The target was a VOC domain-containing protein with this sequence: MNPVIHFEMPYEDRERMAAFYRSAFGWQTQMLGPEMGNYVLATTTETETGDRGPTQPGAINGGFYGKHPDWPAQHPSVVIGVDDIRAAMEKVSASGGQVLGEPMEIPGVGHYVSFMDPEGNRVSMLQPLPRG

The starting nanobody, numbered sequentially along its chain, was: QVQLQESGGGLVQAGGSLRLSCAASGSKYVPYRSGWYRQAPGKQRELLASINVLDKTKYADSVKDRFTISRDNAKNTVYLQINSLKPEDTAVYYCNSIYDPSTFLSEEYWGQGTQVTVSS

Here is the predicted structure of the unmutated complex.
């Protein structure tokens, strides 16, 4: 069983989005630069030092990514943690999904790829780096 | 890495047709969005047609009645059917694919281009 470990939501104005979630829900954000696609890391729950993740059971942290005005289907989505991203990609394809390209290595995080489920939702998978 | 290879260009008489192909190698998986562009000498590259993973298509007004984009996921190939060709359609035609727009950097790839020349 593979859990949801992250979420992603699109923005048009990342400062406006960050301010909204901070004001309404107390989220913290870290704005990444252009070299990281202007991604925003969103902290929704306290995390322990290191790679131990959220301290509250069932809580997840997320990120905000920039919308492209000409691309459809940019909605909030989840990221599913997987043990072996290549095996997961094959299972997604065999189960009626459409994997979107090859996995990307995210430095310090793991291997990431998106897919379309059979309902046309865009969802992502992450194989986290091994814990030390 | 994904590599895109265009084919199907060439010399054709005005009024003729060509079918351009864009074959992807280096992955058996599909792109989120693919498009066909062209660039004539001394002009900017222009988007002609696009198709996304949900089979939604868009066309530039200048070509919407003559050009048709399609794809064949089994062959990992995107096509552009170009009909009723005119001398002003003479250009290098490029394909472009974007695999995942939601990550830190878009996975965007371009082919090397294929020449289409339309004679009077």
């Amino acid at each position: 069983m593979n859990p949801v470990i992250h979420f992603e939501m699109p923005y048009e104005d990342r400062e406006r989005m960050a301010a909204f979630y901070r004001s309404a829900f107390g989220w913290q954000t870290q704005m990444l630069g252009p070299e990281m696609g202007n991604y925003v890391l969103a902290t929704t729950t306290e995390t322990e030092t290191g790679d131990r993740g959220p301290t509250q059971p069932g809580a997840i942290n997320g990120g905000f990514y920039g919308k492209h005005p000409d691309w459809p289907a940019q909605h909030p989505s989840v990221v599913i943690g997987v043990d072996d991203i290549r095996a997961a990609m094959e299972k997604v394809s065999a189960s009626g999904g459409q994997v979107l390209g090859e996995p990307m290595e995210i430095p310090g995080v793991g291997h990431y790829v998106s897919f379309m489920d059979p309902e046309g939702n865009r969802v992502s998978m992450l194989q986290p780096l091994p814990r030390g | 890495q994904v590599q895109l290879q265009e084919s199907g260009g060439g010399l054709v008489q005005a009024g003729g047709s060509l079918r351009l192909s864009c074959a992807a190698s280096g992955s058996k998986y599909v792109p989120y969005r693919s498009g066909w562009y062209r660039q004539a000498p001394g002009k900017q590259r222009e988007l002609l047609a696009s198709i996304n993973v949900l089979d939604k298509t868009k066309y530039a007004d200048s070509v919407k009645d003559r050009f048709t984009i399609s794809r064949d996921n089994a062959k990992n190939t995107v096509y552009l059917q170009i009909n009723s060709l005119k001398p002003e359609d003479t250009a290098v035609y490029y394909c472009n694919s974007i695999y995942d727009p939601s990550t830190f950097l878009s996975e965007e790839y371009w082919g090397q281009g294929t020449q289409v020349t339309v004679s009077s």

All structures and statements about binding here are computed predictions, and none was checked by experiment.

The first trial changed the binder's V to Y at position 30 and S to D at position 102, and predicted affinity fell sharply. V30 had formed backbone hydrogen bonds with target V99 and G101, while S102 had touched target Y65 and hydrogen-bonded to target R122. The variant could not be placed reliably on the target, and neither substitution could be blamed alone.

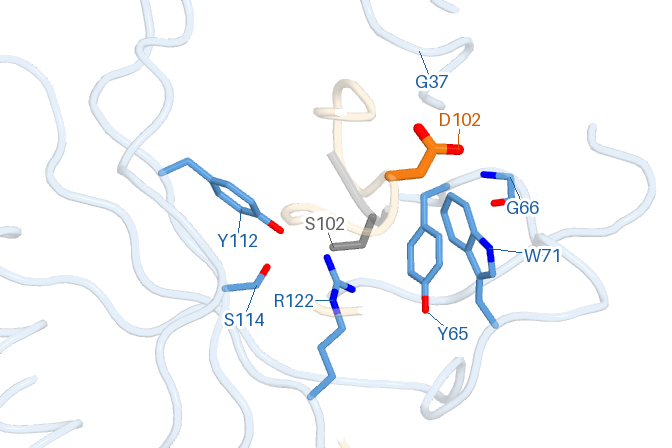
S to D at binder position 102, with the old side chain gray, the new one orange and target residues, including Y65 and R122, blue. Dashes in these pictures mark polar contacts in a single prediction; a bond that most other predictions lack is treated as absent in the text.

Pairing V to L at position 30 with L to F at position 54 also sent predicted affinity far down. These substitutions altered both the CDR1 residue that paired with the target's backbone and a CDR2 residue resting on target M116. No dependable complex emerged to show what had been disturbed.

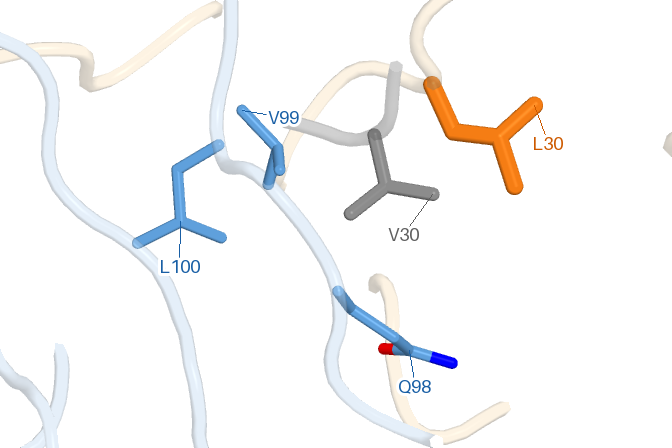
V to L at binder position 30, beside target Q98, V99 and L100.

With Y to W at position 29 and Y to V at position 32, predicted affinity rose. In CDR1, W29 kept the tyrosine's contacts with target M89, V99, G101 and E102 and added L100, but lost the hydrogen bond to E90. V32 still touched target W71 and L100, giving up R122 and a hydrogen bond to the backbone of P72. Elsewhere, binder L54 reached target P72, and binder P101 shifted from target W71 to G101. Broader nonpolar contact may have outweighed the lost bonds, although neither substitution was tested alone. Both entered the parent sequence, the running best on which further trials were built.

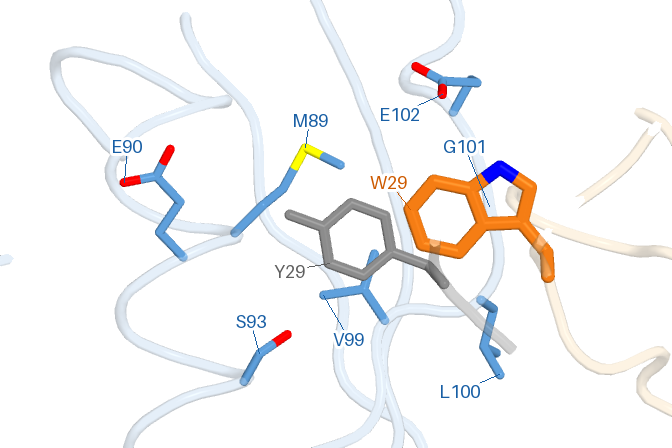
Y to W at binder position 29, near target M89, E90, V99 and E102.

Changing N to R at position 52 lowered predicted affinity. This CDR2 residue traded target P72 for D70, which also gained a salt bridge to binder R33. Meanwhile, binder V53 lost target L100 and binder T103 lost target E8. The new charge pair apparently did not repay the lost packing.

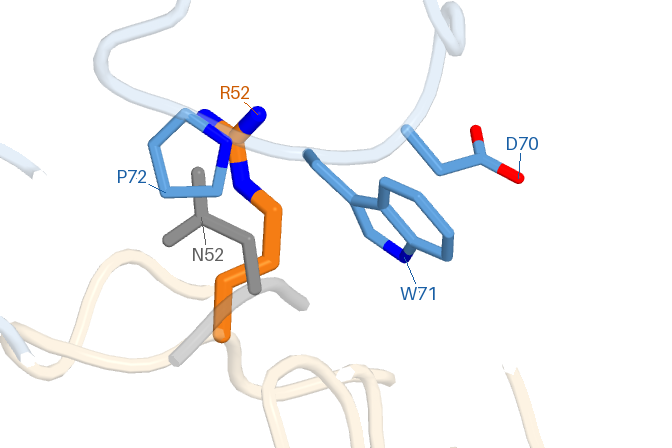
N to R at binder position 52, with target D70, W71 and P72.

S to H at position 102 left predicted affinity about the same. In the parent sequence, this CDR3 serine lay against target Y112, its backbone bonded to target R122. Histidine kept Y112, added target M104 and replaced that bond with bonds to the target backbone at E102 and M104. The exchange seemed to be an even one, and serine stayed.

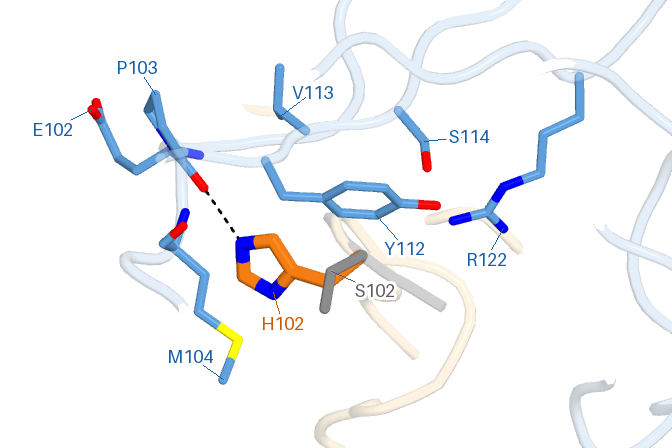
S to H at binder position 102, among target E102, M104, Y112 and R122.

After L to Y at position 54, predicted affinity fell. Tyrosine preserved the leucine's contacts with target P72, M116 and G120 and even hydrogen-bonded to the G120 backbone. However, binder R33 and I98 lost target W71, and binder V53 lost target L100, suggesting that making room for the ring loosened the interface elsewhere.

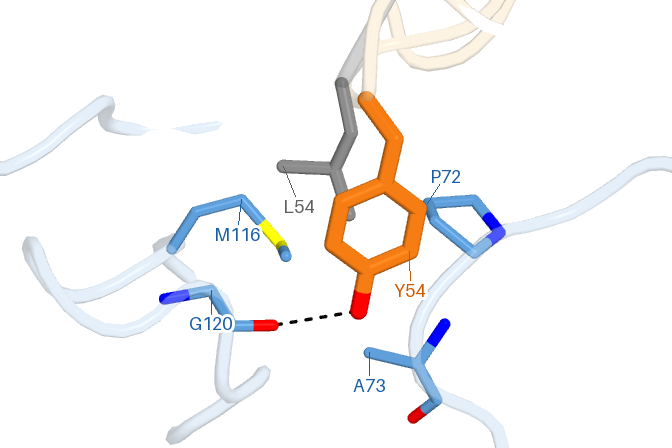
L to Y at binder position 54, beside target P72, M116 and G120.

L to F at position 54, this time alone, brought a steep fall in predicted affinity. No credible binding arrangement remained. Together with the tyrosine result, this suggested that the patch at target P72, M116 and G120 suited leucine better than a rigid aromatic ring, though the contacts did not explain why phenylalanine fared so much worse.

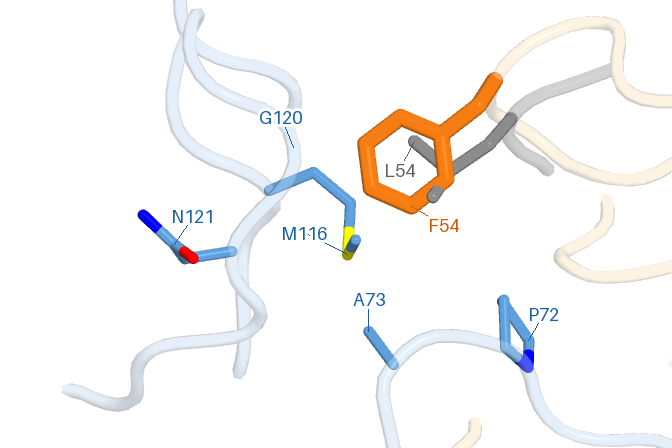
L to F at binder position 54, near target P72, M116 and G120.

Substituting V to L at position 32 reduced predicted affinity. Leucine held target W71 but exchanged L100 for P72, while binder R33 lost target W71 and binder F104 lost target I106. Since both side chains are nonpolar, shape was the likelier cause: leucine branches farther from the backbone.

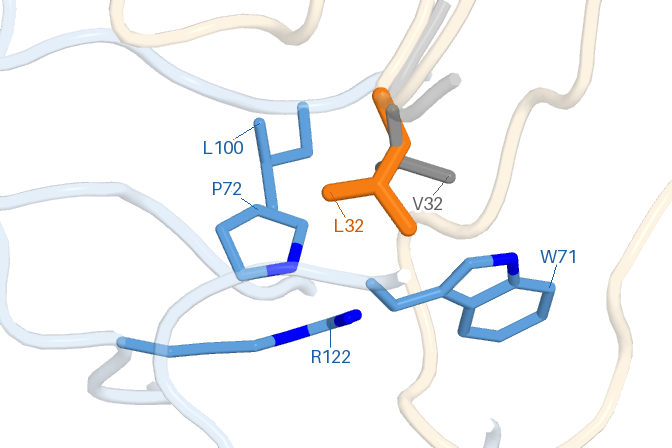
V to L at binder position 32, with target W71, P72 and L100.

Substituting V to I at position 32 raised predicted affinity. Isoleucine reached target P72 while retaining both W71 and L100. It has the size of leucine but branches at the beta carbon like valine, so it probably extended the existing fit without upsetting its neighbors. I32 joined the parent sequence.

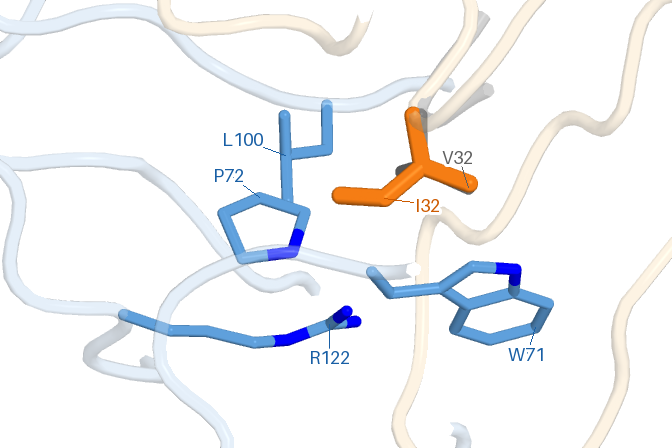
V to I at binder position 32, with target W71, P72 and L100.

The next trial made S to K at position 102, and predicted affinity dropped. Lysine lay along target M104, I106 and Y112, but the backbone bond to target R122 disappeared. Binder F104 lost target M104 and I106, and binder T103 lost target E8. The long side chain may have displaced a useful neighbor, at a cost that new contacts by binder K28 and V30 did not cover.

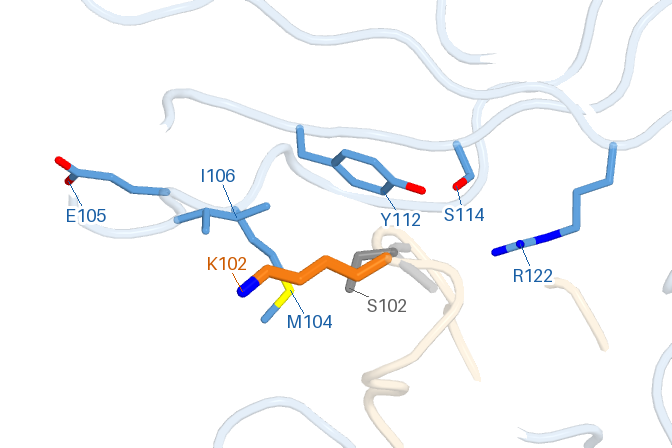
S to K at binder position 102, near target M104, I106 and Y112.

With T to F at position 103, predicted affinity went up. This CDR3 threonine had hydrogen-bonded to target E8 and Y112 and touched E8 and Y65. Phenylalanine gave up those bonds and sat against target E8, Y65 and R122, plausibly because tyrosine and arginine both offer flat surfaces to a ring. Binder K28 regained a salt bridge to target E90, and binder V30 its backbone pairing with target V99. Some contacts lapsed, including binder I32 with target L100 and binder N52 with target P72. F103 was carried forward.

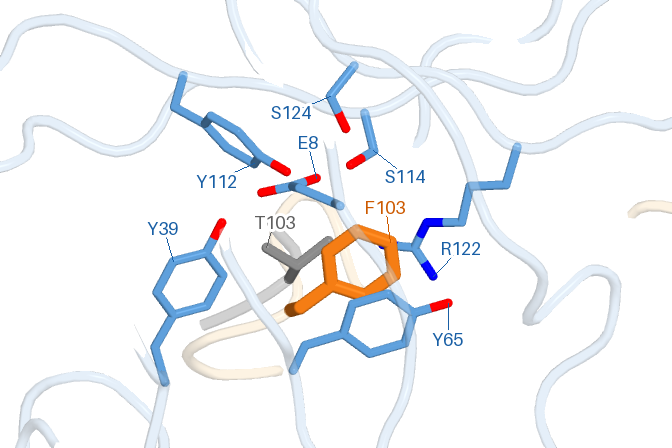
T to F at binder position 103, among target E8, Y65, Y112 and R122.

Y to M at position 99 caused predicted affinity to fall. Both side chains only grazed target L100 and G101, so the contacts did not explain the result. The tyrosine may have helped to support the shape of CDR3.

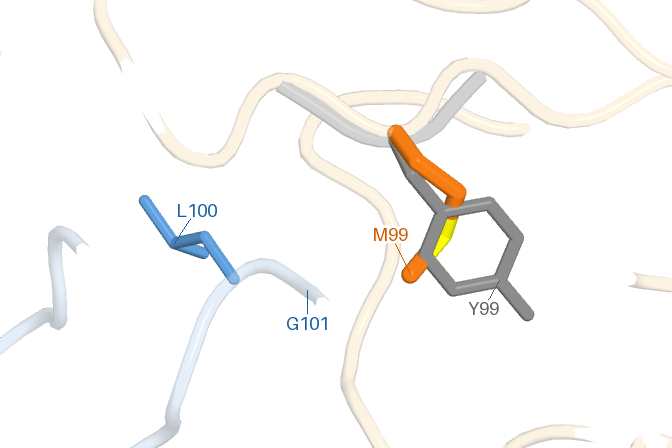
Y to M at binder position 99, beside target L100 and G101.

Following P to K at position 101, predicted affinity declined. Proline had rested on target G101, with its backbone hydrogen-bonded to target S114. Lysine touched target M104 instead, and binder D100 lost its hydrogen bond to target W71. Proline restricts backbone motion and probably held this stretch of CDR3 in position for those bonds.

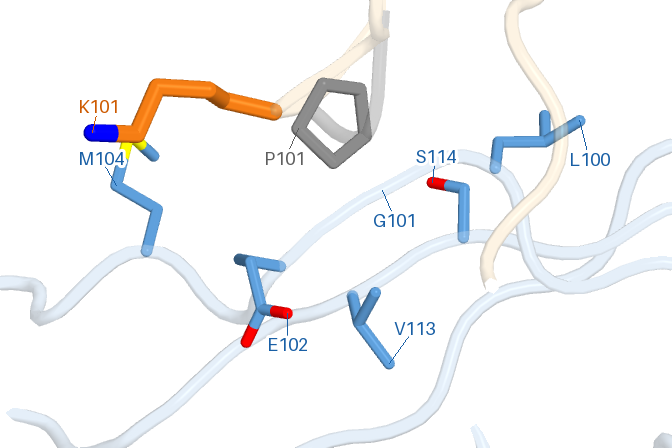
P to K at binder position 101, near target G101, M104 and S114.

Combining V to P at position 30 with P to R at position 101 made predicted affinity fall heavily, leaving no trustworthy model of the complex. Proline lacks a backbone amide hydrogen, which could have broken the pairing of binder position 30 with target V99. Arginine might have disturbed the bonds to target S114, as lysine had. Their separate effects remained unknown.

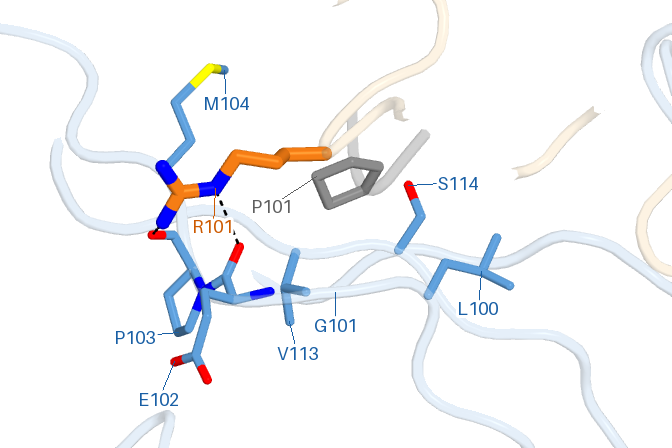
P to R at binder position 101, with target G101, M104 and S114.

When R to H at position 33 accompanied N to W at position 52, predicted affinity plunged. Binder R33 had leaned on target W71, while binder N52 had only brushed target P72. A shorter side chain at one site or extra bulk at the other might have spoiled the fit, but the modelled complex was too uncertain to tell.

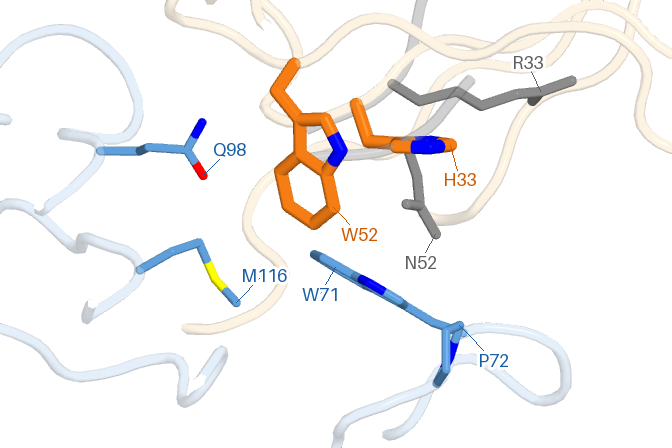
R to H at binder position 33 and N to W at position 52, near target W71 and P72.

The best design combined Y to W at position 29, Y to I at position 32 (by way of V) and T to F at position 103. Its interface was confidently modelled, and its predicted affinity stood far above that of the starting nanobody. Its sequence was: QVQLQESGGGLVQAGGSLRLSCAASGSKWVPIRSGWYRQAPGKQRELLASINVLDKTKYADSVKDRFTISRDNAKNTVYLQINSLKPEDTAVYYCNSIYDPSFFLSEEYWGQGTQVTVSS

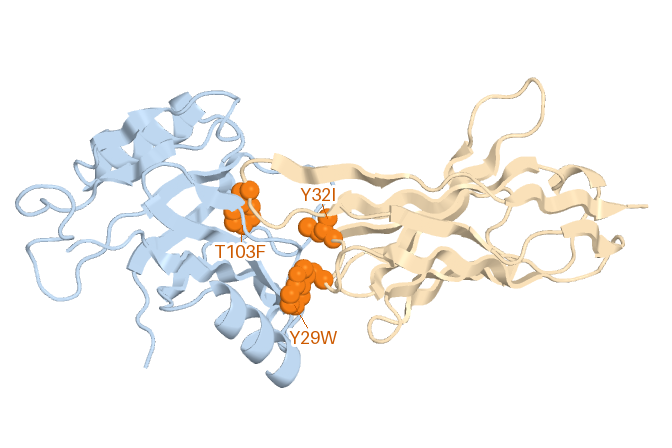
The final complex, with the target pale blue, the binder pale orange and the side chains that differ from the start as orange spheres.

Against this target, the predictions favored closely fitted nonpolar side chains around a set of backbone hydrogen bonds. In CDR1, that meant a large aromatic at position 29 against target M89 and the V99 to E102 loop, valine at 30 paired with target V99, and beta-branched isoleucine at 32 against target W71 and P72. Binder K28 and R33 flanked these, meeting target E90 and W71 respectively. In CDR2, the aliphatic V53 and L54 covered target M116.

In CDR3, the favored design kept tyrosine at 99, aspartate at 100 for a salt bridge to target R122, proline at 101 beside target S114, and serine at 102, where histidine was also tolerated. Phenylalanine at 103 met target Y65 and R122, and another at 104 covered target M36, Y39, M104 and I106. The predictions argued against aromatics at binder position 54, leucine at 32, methionine at 99 and long, positively charged side chains at 52, 101 or 102. Replacing V30 or R33 also looked risky, although each was changed only alongside another substitution.